Nanobody variants against a Haladaptatus DUF192 domain-containing protein

An arginine, set among valines in a helical stretch, was the most distinctive residue of the site on this target, a DUF192 domain-containing protein from Haladaptatus. All structures and effects on binding here were computed rather than measured, with each candidate judged on its predicted interface.

Target sequence: MHVVHRRDGEERTLVAHVEPVDSLRSRVEGLVRLAVRDDYGLVFEFGSVGDRRASTVATPLALDVVWTENGEVTNVARLPRWTGTARGTGDRVFEFSGGVVRNVRPGDELVTSQAQSSRSTE

Starting nanobody: QVQLVESGGGLVQPGGSLRLSCAASGRVFSSSSNYALAWFRQAPGQGLEAVAYIVTRTGKTYYADSVKGRFTISRDNSKNTLYLQMNSLRAEDTAVYYCAAIYFSNRGRSYWGQGTLVTVSS

The predicted pose of the binder on its target:
């Protein structure tokens, strides 16, 4: 699954691999992978809009965090390693390695895609 | 196909010490492998927290801020065993502790132990 960033009718793939966090184990496995990769992201899906906190507990590098409400970006934060916290309103929260989302702004769209339909490594 | 088995948990008074061990079947603890060998914990009613991990290829270690200076992660490659030395234990260290081998190069399988309970109480 990958993440597509949309603004003003333009689309681009933001990261090639995003994994949903659906268990406590997948969450901590994903955080370790974020520490060692830069083509990877996590998505937390909450099923409803609410106030969502993010932090960099046990992560040795900075994280970029994006909150979305029904696909629309509501907040973007850069968390320093080990000590960062931030909040945003949304039904999804995305976490990436630092620097991945420097062009993403509130009001943009961030959507997941199951398959990269038009791109091939052939 | 890889089994991880934790041992060394138990009841201990505040200020006390325990050493946790994690014995592996299989070859996940090789210094040439692409794992983070980790201890996680889950306190009653809380989420899963990374306590410490060691990157197999580099030997670099990482600690949660809450345990720095008190806990030491180590491994013995000849015994295929991961350790967590826990000193100056506090009531808030009470949790089930899990050993894990988290694969982080290319998509691969991660392995988890069944957990060992540590109770810090007077």
């Amino acid at each position: 699954m990958h993440v597509v960033h949309r603004r003003d009718g333009e689309e681009r793939t933001l990261v090639a691999h995003v994994e949903p966090v659906d268990s406590l184990r997948s969450r901590v496995e994903g955080l370790v992978r974020l520490a060692v990769r830069d083509d990877y992201g996590l998505v937390f899906e909450f099923g409803s809009v609410g106030d969502r906190r993010a932090s960099t507990v046990a992560t040795p590098l900075a994280l970029d965090v994006v909150w979305t409400e029904n696909g629309e970006v509501t907040n973007v934060a850069r968390l320093p390693r080990w000590t960062g916290t931030a909040r945003g309103t949304g039904d999804r929260v995305f976490e990436f390695s630092g620097g991945v989302v420097r062009n993403v702004r509130p009001g943009d769209e961030l959507v997941t895609s199951q398959a990269q339909s038009s791109r091939s490594t052939e | 196909q890889v089994q991880l088995v934790e041992s060394g948990g138990g009841l201990v008074q505040p200020g006390g010490s325990l050493r946790l061990s994690c014995a592996a079947s299989g070859r996940v603890f090789s210094s040439s492998s692409n794992y983070a060998l980790a201890w996680f914990r889950q306190a009653p009613g809380q989420g899963l927290e990374a306590v410490a991990y060691i990157v197999t290829r580099t030997g670099k270690t990482y600690y949660a801020d809450s345990v720095k200076g008190r806990f030491t992660i180590s491994r013995d490659n000849s015994k295929n065993t991961l350790y967590l030395q826990m000193n100056s234990l506090r009531a808030e260290d009470t949790a089930v502790y899990y050993c894990a081998a988290i694969y982080f190069s290319n998509r691969g399988r991660s392995y988890w132990g069944q957990g060992t309970l540590v109770t810090v109480s007077s």

Numbering runs sequentially along each chain and follows no antibody scheme. The parent means the best design at the time a candidate was made.

Candidate 1. R107Y, in the binder's CDR3, came out ahead in the prediction and became the parent. The starting nanobody could not be placed reliably on the target, whereas this candidate could. The tyrosine made no consistent contact of its own, however, so the contacts did not explain the benefit of trading a positive charge for an aromatic ring.

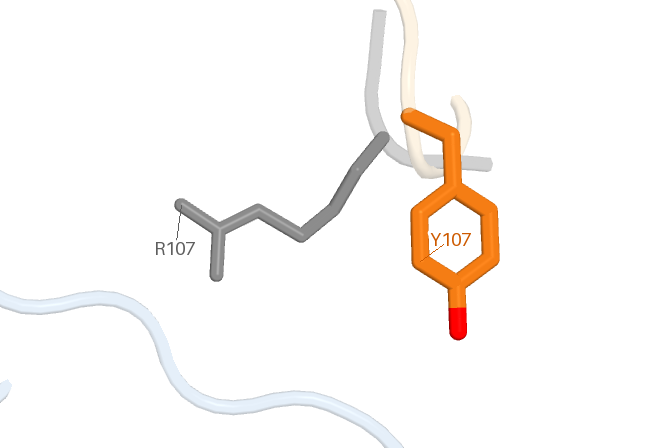
R107Y, with the old binder laid onto the new pose, the old side chain gray and the new one orange; target residues, blue in close-ups, were too distant to draw. The close-ups each come from a single predicted structure, whose polar contacts are dashed; the text follows the consensus of the predictions, so the two can differ.

Candidate 2. Combining Y53R in CDR2 with S110G in CDR3 produced a large predicted loss, and neither was kept. In the parent, Y53 lay against target V32 and V36, while S110 rested on target E29 and hydrogen-bonded to target R33. The candidate had no dependable pose. A charge beside the valines, the missing serine hydroxyl or both could have been responsible.

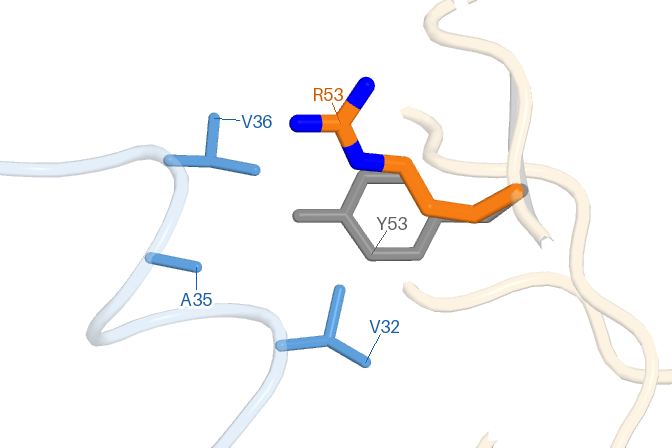
Y53R, with the variant laid onto the parent's pose beside target V32, A35 and V36.

Candidate 3. Y53G alone came out far behind in the prediction and was discarded. The ring that had covered target V32 and V36 was gone, and the nanobody no longer settled into a clear position. Glycine may have left the valines uncovered or made the CDR2 backbone too flexible.

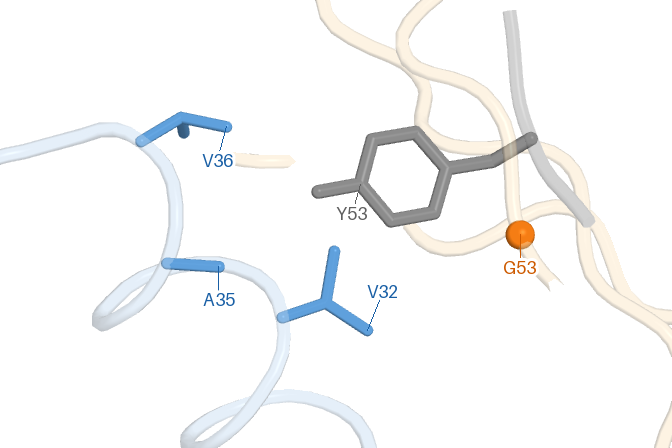
Y53G beside target V32, A35 and V36.

Candidate 4. The CDR3 substitution F104L gave a predicted gain and was carried forward. The phenylalanine had packed against target V36, with a backbone hydrogen bond to target R37. Leucine, still hydrophobic but smaller, only grazed target V32, R33, V36 and R37. These lighter contacts did not account for the gain.

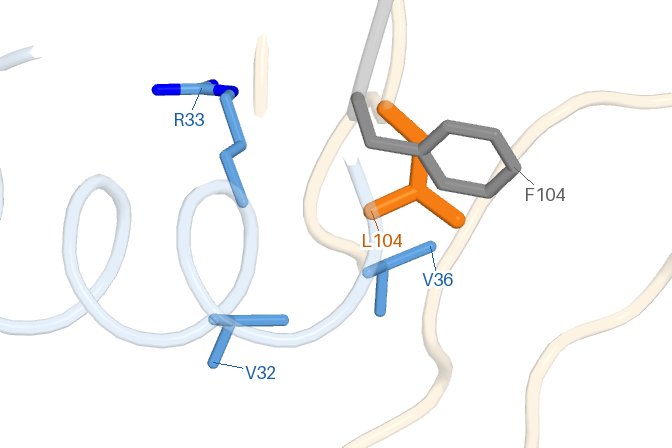
F104L beside target V32, R33 and V36.

Candidate 5. With V28I in the binder's CDR1, the prediction was essentially unchanged, and the parent stayed. Neither valine nor the slightly larger isoleucine held a contact with the target. Elsewhere, a hydrogen bond from binder framework D65 to target W82 disappeared at no evident cost.

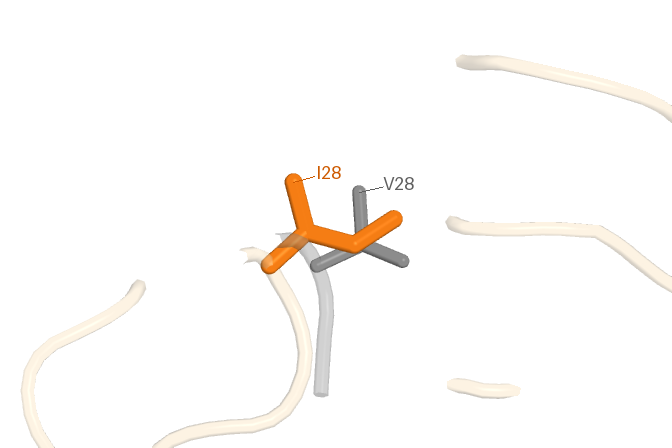
Binder V28I, with no target residue near enough to draw.

Candidate 6. Y107L was about level with the parent by the score, so tyrosine was retained. In this parent Y107 leaned on H17, in a target strand, while leucine found no lasting partner. Binder D65 also lost its hydrogen bond to target W82, and binder I102 its packing against target V32. The contacts left it unclear why this cost so little.

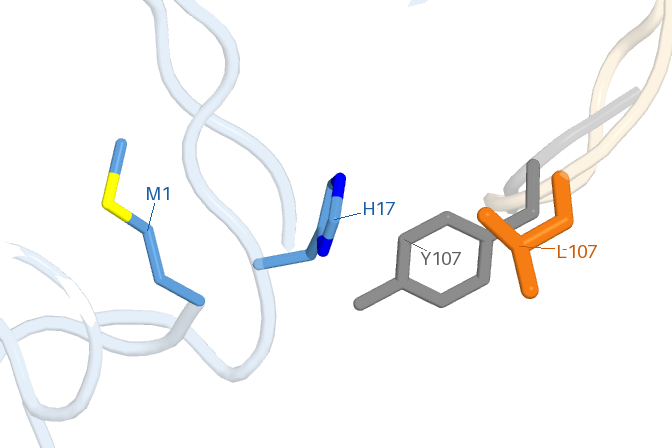
Y107L beside target M1 and H17.

Candidate 7. V55I in CDR2 made no appreciable difference to the prediction and was not adopted. Both side chains merely brushed target V36, so the extra carbon added no real hydrophobic packing.

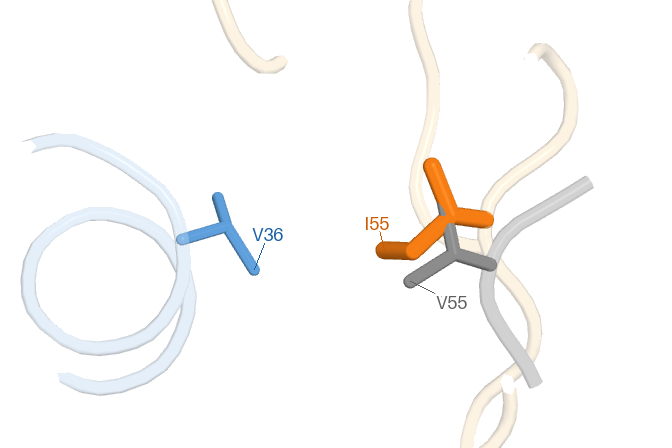
V55I beside target V36.

Candidate 8. Y62P, also in CDR2, roughly tied with the parent in the prediction and was set aside. Tyrosine had rested against target P60, and proline kept no regular contact. That packing therefore seemed to contribute little in this parent.

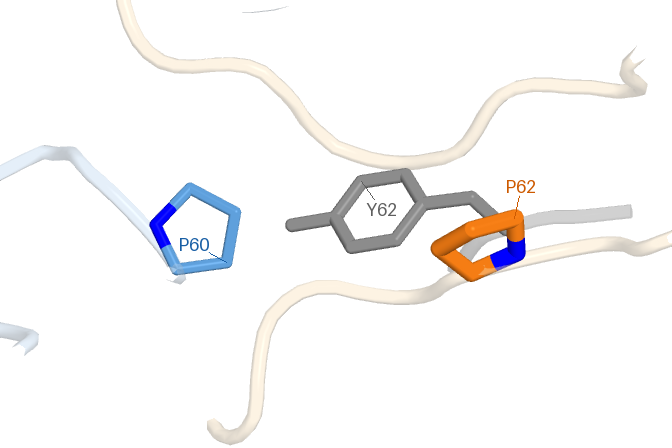
Y62P beside target P60.

Candidate 9. Y53T in CDR2 together with Y103G in CDR3 was superior by the score and became the parent. T53 only skimmed target V32, where tyrosine had covered V32 and V36, and position 103 kept its backbone hydrogen bond to target R33. Binder V55 and Y62 now packed against target V36, and binder I102 against R33. Binder L48, Y62 and D65 gave up contacts with target R25, P60 and W82, respectively. Removing two bulky rings may have let the nanobody reseat on the helical stretch, with threonine giving support that glycine at 53 could not, but neither substitution could be credited alone.

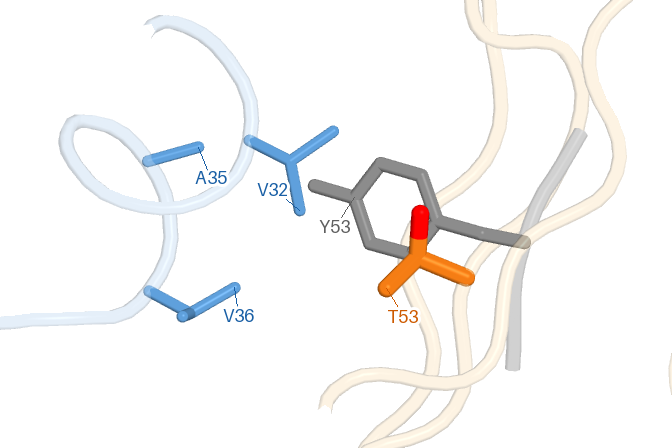
Y53T beside target V32, A35 and V36.

Candidate 10. A predicted loss followed S110N in CDR3, and serine stayed. Serine had packed against target E29 and hydrogen-bonded to target R33. Asparagine preserved both interactions and added a hydrogen bond to E29, so the contacts gave no reason for the loss. Its larger amide may have been harder to accommodate beside these charged residues.

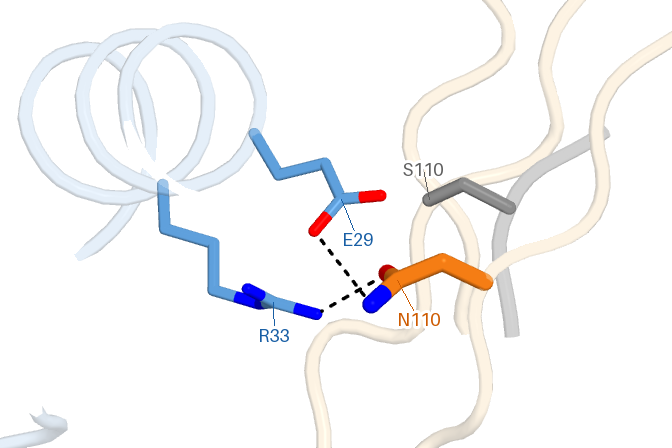
S110N beside target E29 and R33.

Candidate 11. G108W in CDR3 was inferior by the score and was dropped. The glycine backbone had hydrogen-bonded to target R33, whereas tryptophan made only a glancing contact with it. Glycine permits close approaches and unusual backbone angles, either of which that bond may have needed.

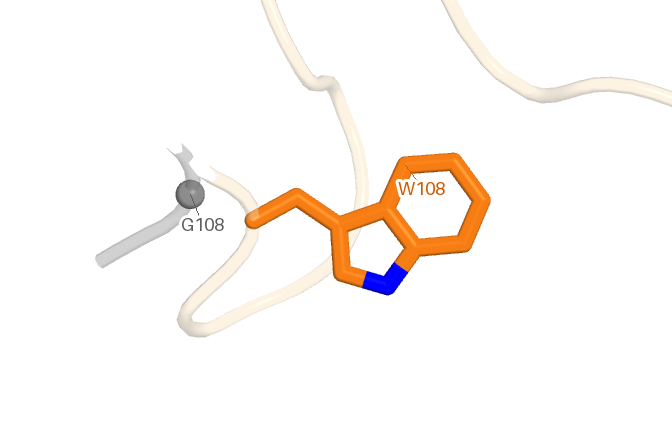
G108W, with no target residue near enough to draw.

Candidate 12. G103S left the prediction about where it was, and the parent kept glycine. The backbone hydrogen bond to target R33 persisted, as it had with tyrosine, suggesting that it depended little on the side chain. Binder G108 lost its own bond to R33 and binder S110 its packing against target E29, without a clear penalty.

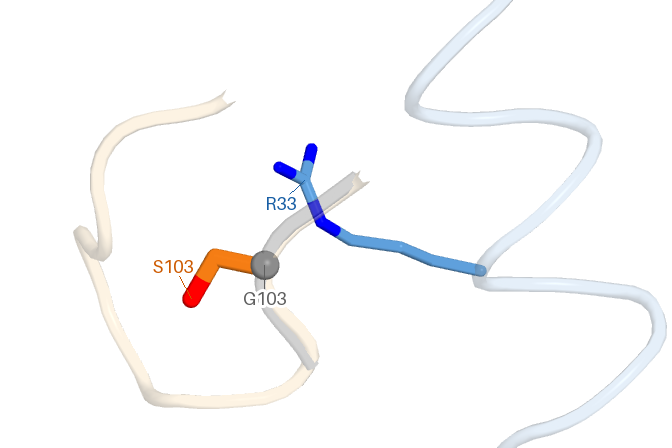
G103S beside target R33.

Candidate 13. N106F in CDR3 came out behind in the prediction and was not kept. Both residues lay against target H17, but phenylalanine could not replace the asparagine's hydrogen bond to target R37. Neighbouring binder Y107 also lost its packing and backbone hydrogen bond with target E19. These losses apparently outweighed the hydrogen bond and packing that binder D65 gained with target W82.

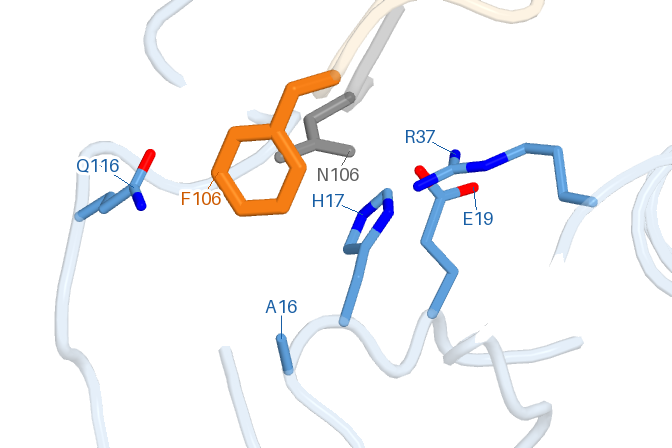
N106F among target residues including H17, E19 and R37.

Candidate 14. Y107M brought a predicted loss, leaving the parent in place. By now Y107 packed against target H17 and E19 and hydrogen-bonded to the backbone of target M1. Methionine retained only the position's backbone hydrogen bond to E19. The ring and hydroxyl probably mattered more here than in the earlier parent, where tyrosine was less engaged and leucine was tolerated.

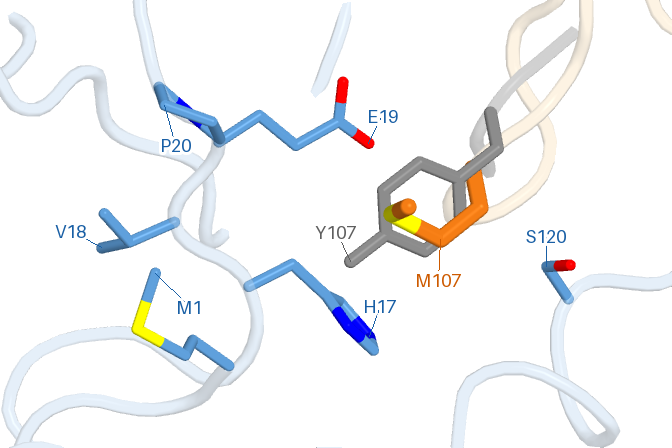
Y107M among target residues including M1, H17 and E19.

Candidate 15. I102H in CDR3 was far inferior by the score and was rejected. Isoleucine had nestled against target E29, V32 and R33, and with histidine no reliable pose emerged. A flat, polar ring was probably a poor match for a surface formed by valine and the hydrocarbon stems of two charged side chains.

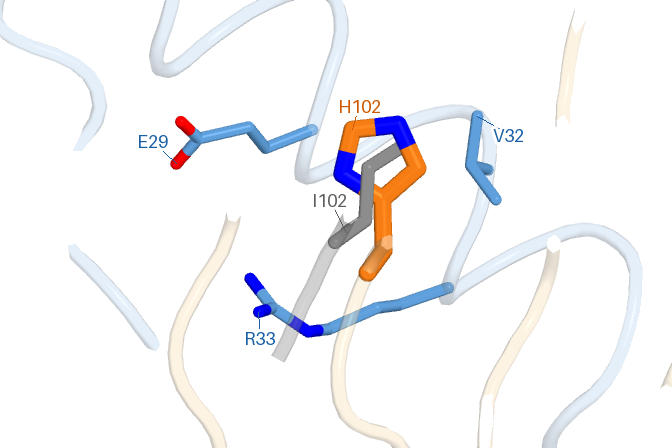
I102H beside target E29, V32 and R33.

The best design overall was candidate 9, carrying Y53T, Y103G, F104L and R107Y. It came out far ahead of the start in the prediction, although its modelled interface was only moderately certain.

Final nanobody: QVQLVESGGGLVQPGGSLRLSCAASGRVFSSSSNYALAWFRQAPGQGLEAVATIVTRTGKTYYADSVKGRFTISRDNSKNTLYLQMNSLRAEDTAVYYCAAIGLSNYGRSYWGQGTLVTVSS

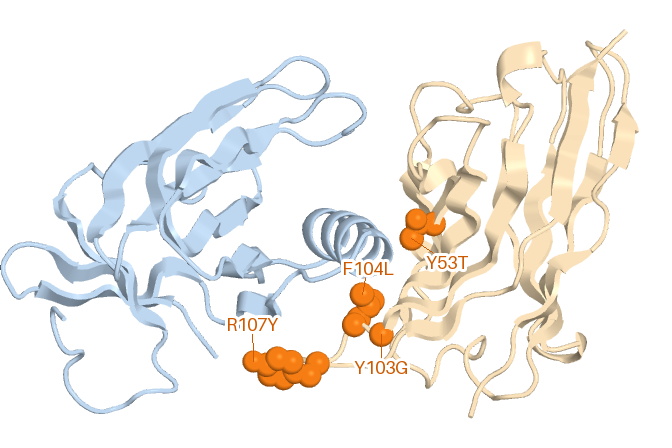
The final complex, with the target pale blue, the binder pale orange and side chains that differ from the start as orange spheres.

The predictions favored a binder that covered the target's helical stretch with hydrophobic side chains. Binder I102 sat against target E29, V32 and R33, and binder V55, Y62 and L104 gathered around target V36, with leucine preferred to phenylalanine at 104. The framework added contacts that no substitution tested: F40, L48 and W112 surrounded target V28, W112 hydrogen-bonded to target E29, and D65 formed a salt bridge with target R81.

Around target R33, the predictions favored backbone hydrogen bonds from binder 103 and 108, with glycine or serine at 103, glycine at 108 and a small serine hydroxyl at 110. They also preferred a polar asparagine at 106 for target R37, and tyrosine at 107 for target M1, H17 and E19. The substitutions to avoid, by the same predictions, were histidine at 102, glycine at 53 and the Y53R and S110G pair, followed by phenylalanine at 106, methionine at 107, tryptophan at 108 and asparagine at 110.